Mutations in a minibinder designed against a head-closure protein

Target, a head-closure protein or possibly one domain of it: MTGFIDFASDFADMMIKHKGLRYCASTKDADGRSIPSASREFTFKGTHPQPAGQNDLRMLAEGSTPSSAIVIHSVQKLNITDNGKKGDVVIWDCEKYIVVQSNRRTGHHRNLLRKVQAGE

Starting binder, 90 residues: MKIIVLQDDDTFNVFIKSKEKIDKEKARKLAKDALKKVLKRLGLKFDKKDYLQFDNFEKDKIYNITFLPKNIDAQAKIKKKKHKALIINN

A model of the two together, with the target as the first chain:
Amino acid sequence: MTGFIDFASDFADMMIKHKGLRYCASTKDADGRSIPSASREFTFKGTHPQPAGQNDLRMLAEGSTPSSAIVIHSVQKLNITDNGKKGDVVIWDCEKYIVVQSNRRTGHHRNLLRKVQAGE
Amino acid sequence: MKIIVLQDDDTFNVFIKSKEKIDKEKARKLAKDALKKVLKRLGLKFDKKDYLQFDNFEKDKIYNITFLPKNIDAQAKIKKKKHKALIINN
């Protein structure tokens, strides 16, 4: 049988639990310097990470490799970096990946993530 | 056994949930067969030379295989959709 599906209902038994970090908006001290944002751990359900596609890699910074970017399809919306608020970070396989794009699809969200570099 | 093919632009993600443990080679064959059915419905022919295959296994009962076009020429053969989920088997 082929046809449109309700992603959350049809994928419920194929989802895995992911761990992420969600950041507060950045603040400034009395001198106008940015104070590092605090983060909170959260969990969400999503697919096993998959490699980024060719269109995804073209959207990322020049020199990005397939090993540095992943896609996760999630039920919940994940935050991207916006106006000084750091986007969600997903912890996978001892690595941190920051959400760079989150697009709504029929019944789920498509999230493109890149590997976080040291010092970031 | 449940098999879903998710078309995401130019990529195809095959999700397999099995009640029994299946080996990785069988999972790859099931995924390829499911992709062939989806491609046939889309008016496309499966050519192994056009795709990279990535095996993403969470546990021995949940199997995720991703097929990506190898290059821009292979990508051009695929009619792009914003995103479409296609169920092939129940």

The binder presented a five-stranded sheet to the target. The site included a hydrophobic stretch of the target around Phe11 and Met14, bordered by Asp10 and Asp13, a loop from Thr47 to Pro51, and nearby His73 and Arg110. All structures and changes in binding described here were computed, and none was measured. Each mutant was an altered binder, compared with the best design up to that point, called the parent sequence.

The first mutant, Ile87Glu, replaced a fifth-strand residue that rested on target Ile5. Predicted affinity increased, and Glu87 entered the parent sequence. The glutamate still lay against Ile5, but brought a like charge close to target Asp10, which hardly explains a gain. Shifts elsewhere may have helped: binder Lys2 formed a salt bridge with Asp10, and binder Ala85 and Leu86 settled against target Phe7 and Gly3.

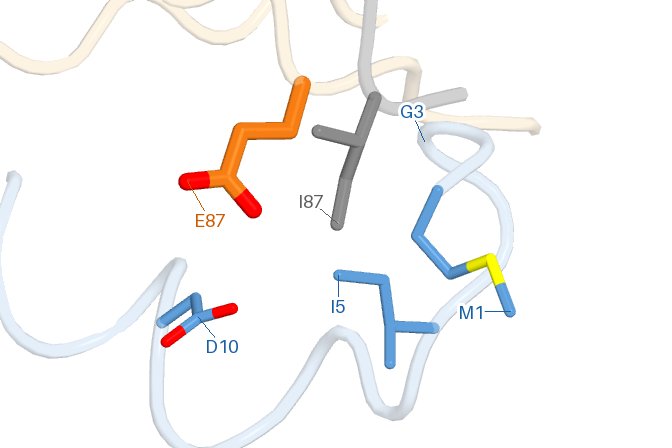
Ile87Glu near target Ile5 and Asp10, with the old side chain in gray, the new one in orange and target residues in blue. Only one of the repeated predictions is pictured each time, with dashes for its possible hydrogen bonds; the text goes by what most predictions agree on, which may be fewer bonds.

Asn56Gln, Ile62Gln and Lys84Arg came together. Asn56, in the third strand, had touched target His48 and hydrogen-bonded to the backbone of Pro49, while Ile62 lay on target Met14 and Lys84 on target Phe4. The combination was predicted to weaken binding and was dropped. Gln62 added a hydrogen bond to the Met14 backbone and Arg84 stayed on Phe4, but the longer Gln56 lost the bond to Pro49. That loss, or a polar group in place of isoleucine, could have been responsible.

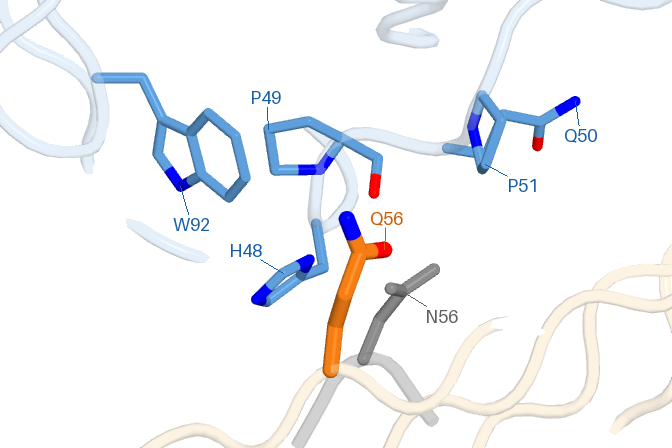
Asn56Gln beside target His48, Pro49 and Gln50.

Arg41Gln altered a first-helix residue that only grazed target Gly3. It was predicted to be deleterious and was not kept. The glutamine brushed target Thr2 instead. Such marginal contacts explain little, although binder Asn56 again lost its bond to target Pro49.

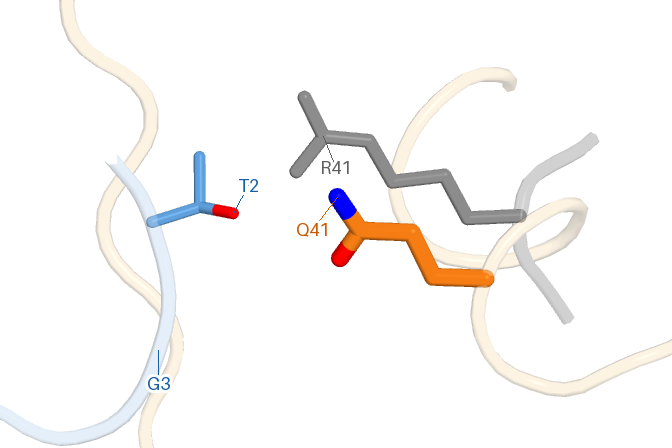
Arg41Gln near target Thr2 and Gly3.

In the second strand, Thr11Val changed a residue in faint contact with target Gln50 and Gly53. This mutation was predicted to stabilize the complex and was carried forward. Valine barely reached Gln50, while binder Ile4 regained an earlier contact with target Phe11. Exchanging a hydroxyl for a methyl may have favored the strand conformation, since the side chain gained no contact of its own.

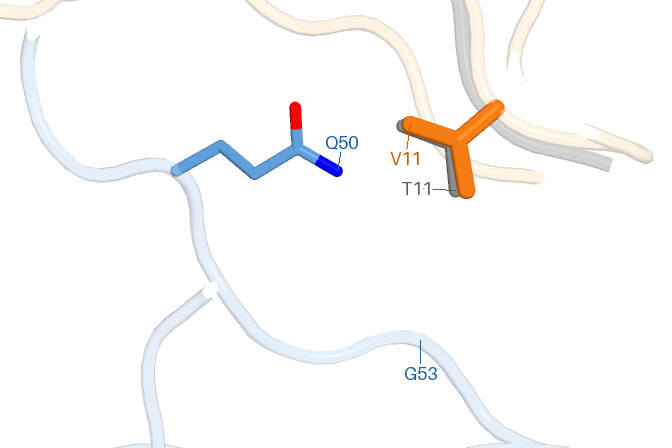
Thr11Val near target Gln50 and Gly53.

Arg41Glu, Phe57Glu and Asn64Ala were combined next. Arg41 had skimmed target Phe4, the loop residue Phe57 had no lasting contact, and Asn64, in the fourth strand, scarcely touched target His48. Predicted affinity rose, and all three joined the parent sequence. Ala64 packed against His48, Glu57 just reached it, and Glu41 made no stable contact. Binder Lys59 and Asp60 also picked up contacts with target Lys17 and Ile16, respectively. A smaller residue at 64 may have let the surfaces draw closer, but no mutant isolated its effect.

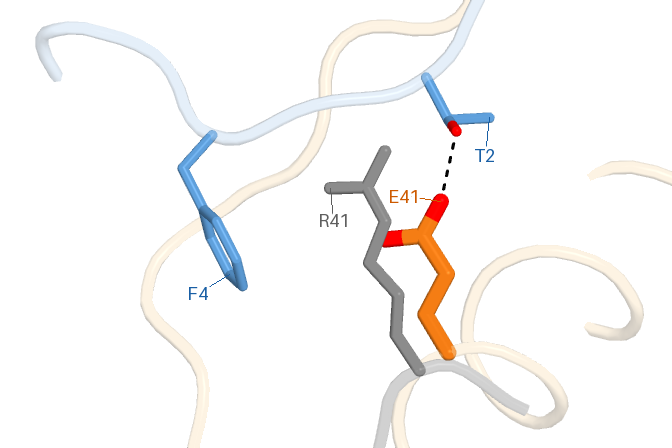
Arg41Glu near target Thr2 and Phe4.

Ala85Leu enlarged a fifth-strand residue lying just within reach of target Ile5 and Phe7. The change was predicted to be neutral, and alanine was retained. Leucine packed against target Phe7 and Phe11, so there was apparently room for it, but the added hydrophobic contact brought no evident benefit.

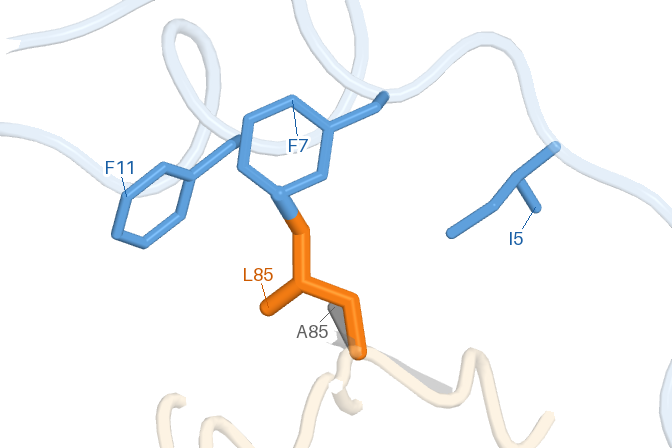
Ala85Leu beside target Ile5, Phe7 and Phe11.

Asp10Glu lengthened a binder loop residue that had no regular partner on the target. Predicted affinity was essentially unchanged, and the parent sequence stood. The glutamate reached the backbone of target Gln54, a hydrogen bond perhaps worth little more than the bonds to water it replaced.

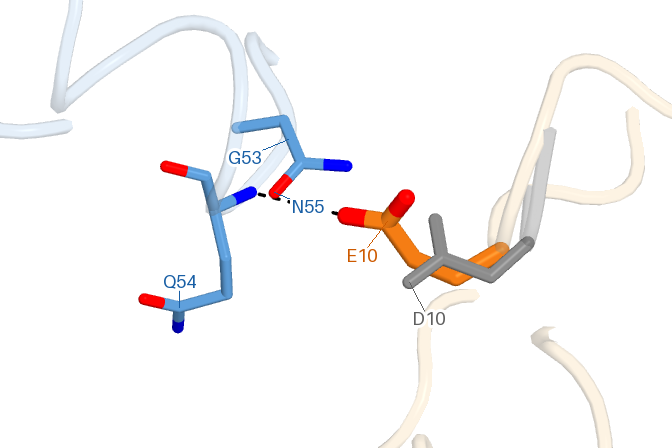
Asp10Glu near target Gly53, Gln54 and Asn55.

Asp8Tyr changed a first-strand residue that formed a salt bridge with target Arg110, hydrogen-bonded to Gln50 and lay against His73. Predicted affinity fell sharply, and the mutation was discarded. Tyrosine packed against target His73, Arg105 and Arg110 and hydrogen-bonded to His108, but both the salt bridge and the Gln50 bond were gone. A bulky neutral ring seemed a poor substitute for a compact negative charge beside arginine.

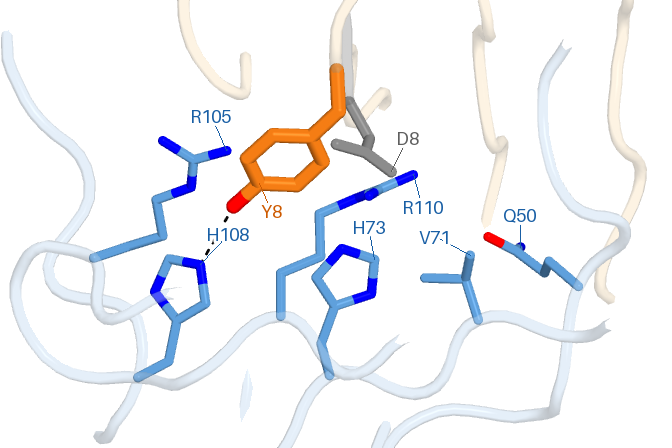
Asp8Tyr among target Gln50, His73, Arg105, His108 and Arg110.

Phe54Tyr added a hydroxyl to a third-strand ring resting on target Pro51. It was predicted to leave binding much as it was and was not adopted. Tyrosine kept the same contact, probably because either aromatic face suits a proline ring.

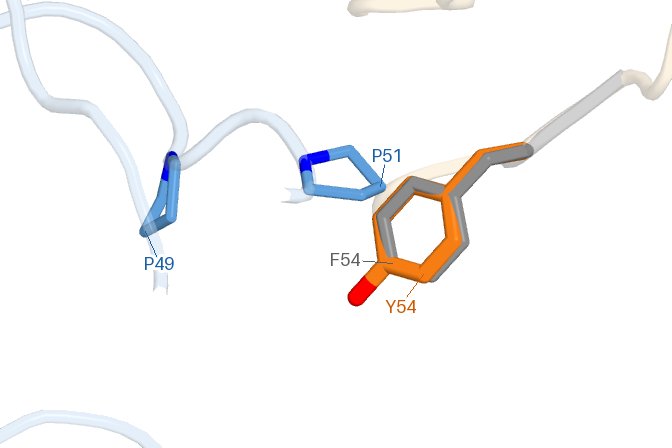
Phe54Tyr beside target Pro49 and Pro51.

Asp8Ala cut back the aspartate that engaged target Gln50, His73 and Arg110 to a methyl group. This was predicted to be strongly deleterious, and Asp8 stayed. The mutant could not be placed on the target with confidence, so its contacts were unknown. With both a small and a large replacement faring badly, the missing carboxylate was a likelier cause than crowding.

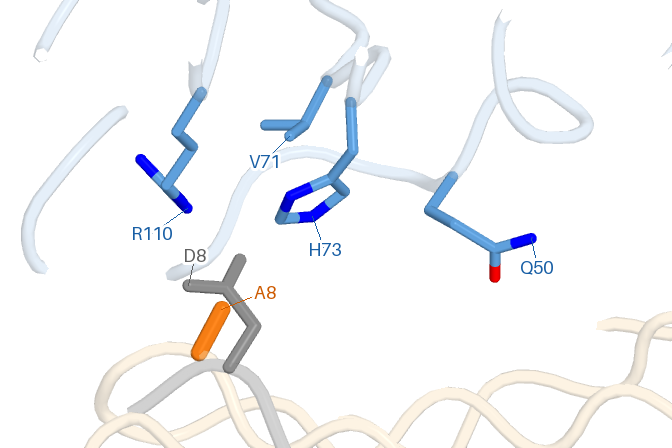
Asp8Ala with target Gln50, Val71, His73 and Arg110.

Leu68Met replaced a fourth-strand residue that also lay on target Pro51. The predicted effect was neutral, leaving leucine in place. Methionine covered the same proline, suggesting that this contact needed a nonpolar surface more than a particular shape.

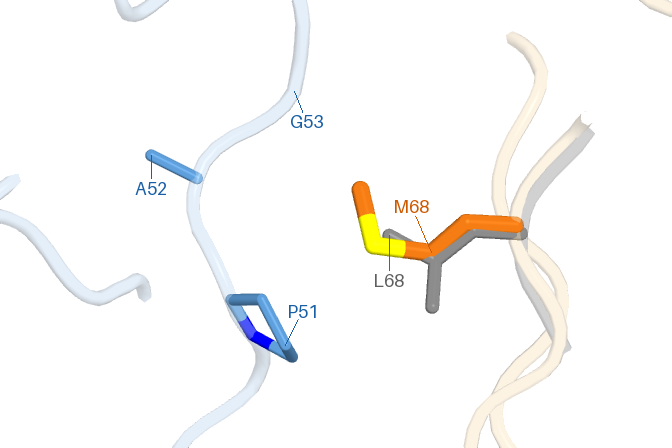
Leu68Met beside target Pro51, Ala52 and Gly53.

Lys37Glu reversed a charge in the first helix, at a position without sustained target contact. Predicted affinity hardly moved, and the mutation was left out. Glutamate found no partner either, consistent with a position outside the interface.

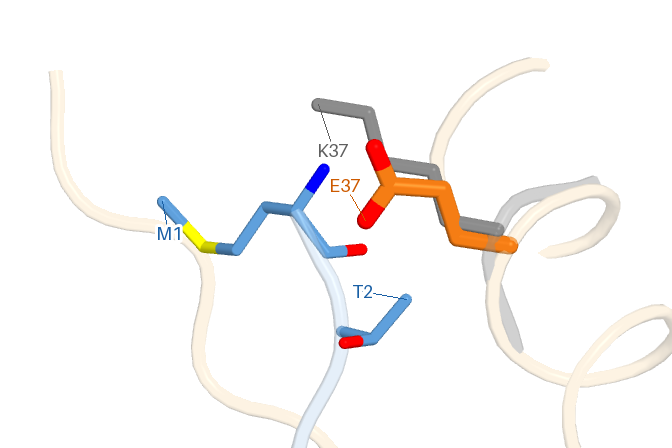
Lys37Glu with target Met1 and Thr2.

Leu86Met exchanged a fifth-strand residue that packed against target Phe4. It was predicted to neither strengthen nor weaken binding appreciably, so Leu86 remained. Methionine held the Phe4 contact, as might be expected of a similarly sized hydrophobic group. A new backbone hydrogen bond between binder Asn89 and target Met1 brought no apparent advantage.

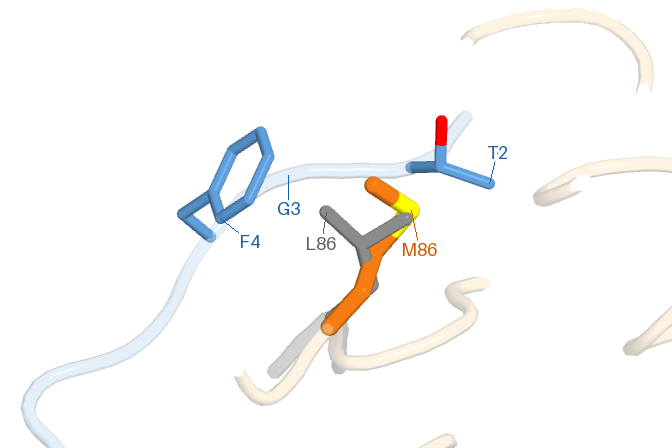
Leu86Met beside target Thr2, Gly3 and Phe4.

Asn13Leu, Phe15Arg and Ile62Thr were made together. In the second strand, Asn13 had hydrogen-bonded to target Gln50, and Phe15 had sat against target Phe11, Met14 and Thr47. Ile62, in the fourth strand, had touched target Met14, Ile16 and His48. The set was predicted to destabilize the complex severely and was discarded. No reliable bound arrangement emerged. Putting a charge into the hydrophobic patch was a plausible cause, but so were removing the Asn13 amide and shrinking Ile62.

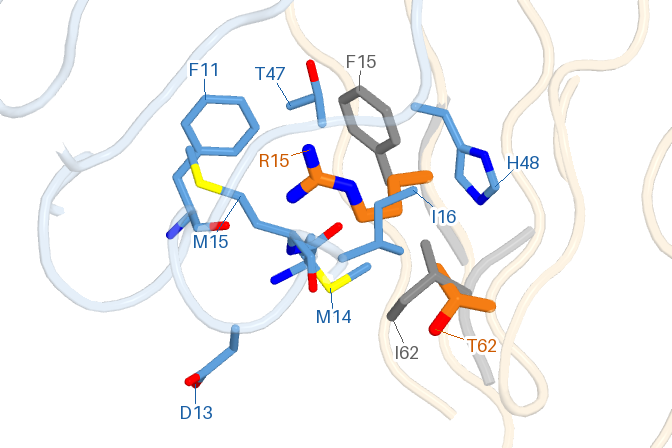
Phe15Arg and Ile62Thr, laid onto the parent's pose, with target Phe11, Met14, Ile16, Thr47 and His48.

Lys84Leu changed a loop residue that had no persistent contact in this parent sequence. The mutation was predicted to be neutral and was not taken up. Leucine reached target Phe4, but that contact may have been too peripheral to matter.

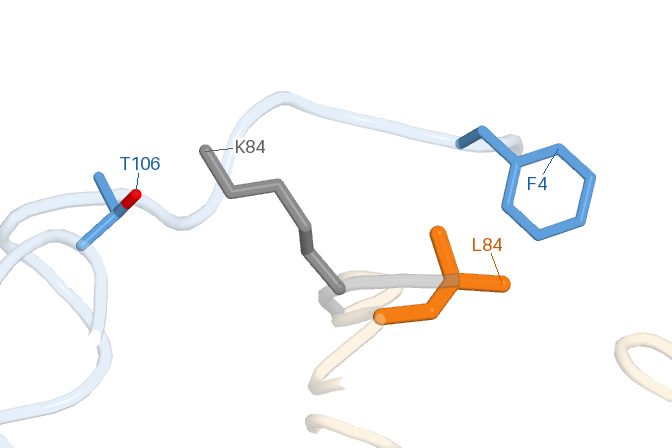
Lys84Leu near target Phe4 and Thr106.

Another mutant carried Lys2Arg, Asn13Phe and Glu57Ile. Lys2, in the first strand, had formed salt bridges with target Asp10 and Asp13 and lain on Met14. Asn13 had bonded to target Gln50, and Glu57 had grazed His48. Predicted affinity decreased greatly, and the parent sequence was kept. Arg2 preserved the Asp13 bridge but bonded to Asp10 only through its backbone, Phe13 packed on target Gln50 and Val71, and Ile57 had no steady partner. Binder Asn13 and Asp8 both lost their hydrogen bonds to Gln50, although binder Thr66 gained one. Disruption of these polar networks probably contributed, but could not be assigned to one mutation.

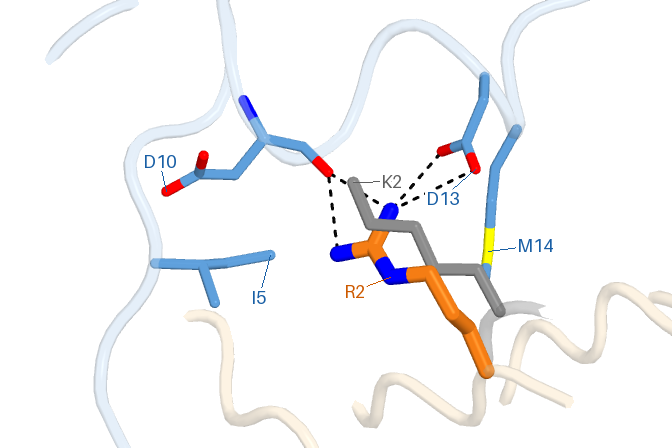
Lys2Arg beside target Asp10, Asp13 and Met14.

Glu87Arg reversed the charge that sat close to target Asp10. No real change in affinity was predicted, and Glu87 stayed. Arginine only brushed target Ile5 and Asp6. Since opposite charges fared alike, the earlier gain at this position probably did not depend on a negative charge.

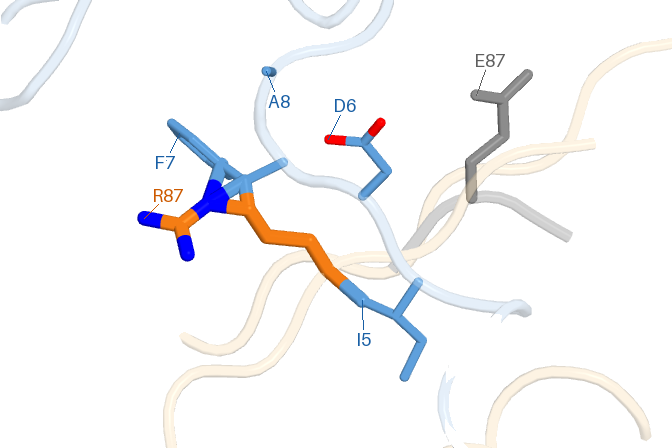
Glu87Arg near target Ile5, Asp6 and Phe7, with the parent laid onto the mutant's pose.

Lys17Asp, Lys59His and Leu86Ser were introduced together. Binder Lys17, in the second strand, had lain on target Met14 and bonded to the Asp13 backbone. The loop residue Lys59 had packed on target Ile16 and Trp92 and bonded to the backbone of target Lys17, while Leu86 covered target Phe4. The mutant was predicted to weaken binding substantially and was set aside. Asp17 kept only Met14, His59 kept only Ile16, and Ser86 lost steady contact. Binder Asp60 also lost its hold on the target. The shorter side chains probably lacked the necessary reach, and Asp17 may have been repelled by target Asp13.

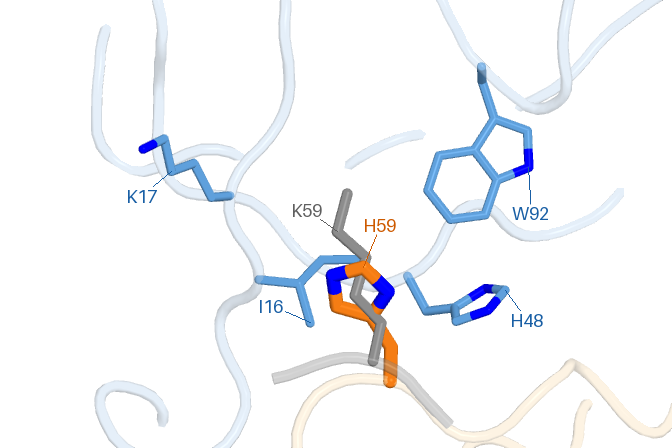
Lys59His beside target Ile16, Lys17 and Trp92.

Asp8Phe, Phe15Ser and Asp60Lys made up a further mutant. Asp8 had engaged target Gln50, His73 and Arg110, Phe15 had covered target Phe11, Met14 and Thr47, and the loop residue Asp60 had touched target Ile16 and bonded to the backbone of target Lys17. A large decrease in affinity was predicted, and none of the three was kept. The position of the bound mutant was too uncertain for contacts to be described. Judging from the single mutants, losing Asp8 could have sufficed, so the cost of the other two changes remained unknown.

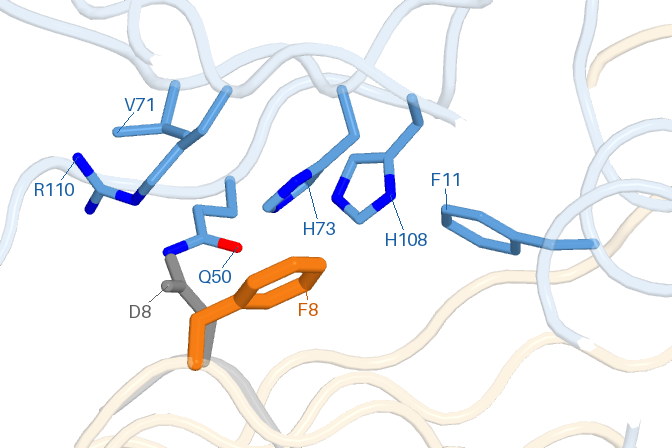
Asp8Phe, laid onto the parent's pose, with target Gln50, His73, His108 and Arg110.

The best design overall carried Thr11Val, Arg41Glu, Phe57Glu, Asn64Ala and Ile87Glu. It was predicted to bind far more strongly than the starting binder, and its interface was modelled with confidence.

Final binder: MKIIVLQDDDVFNVFIKSKEKIDKEKARKLAKDALKKVLKELGLKFDKKDYLQFDNEEKDKIYAITFLPKNIDAQAKIKKKKHKALEINN

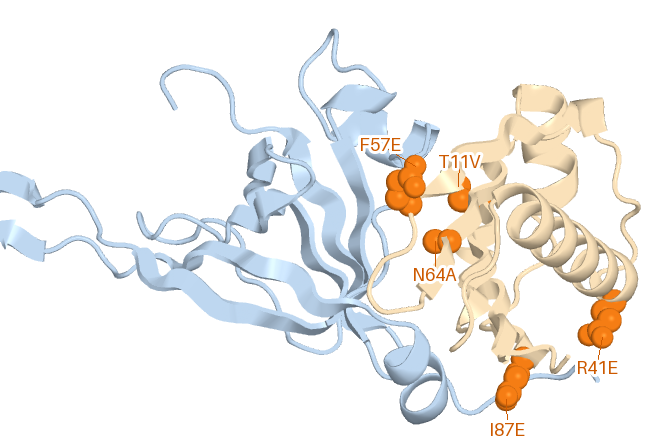
The final complex, with the target in pale blue, the binder in pale orange and side chains that differ from the start as orange spheres.

The predictions most clearly favored aspartate at binder position 8, facing target Arg110, His73 and Gln50; every mutant without it fared far worse. On the weaker evidence of combined mutations, they favored hydrophobic Phe15 and Ile62 around target Met14, and short amides at 13 and 56 for target Gln50 and the Pro49 backbone. The same kind of evidence supported lysines at 2 and 17 by the target's acidic helix, and Lys59 and Asp60 along target Ile16 and Lys17.

Target Pro51 accepted either aromatic residue tried at binder position 54 and either nonpolar one at 68, and target Phe4 accepted leucine or methionine at 86. The predicted gains came with valine at 11, glutamate at 87 (where arginine did about as well), and alanine at 64 together with glutamates at 41 and 57. Extra contacts from positions 10, 84 and 85 offered no predicted benefit. The predictions argued against glutamine at 41, against polar or charged groups in the hydrophobic patch, and above all against giving up the carboxylate beside target Arg110.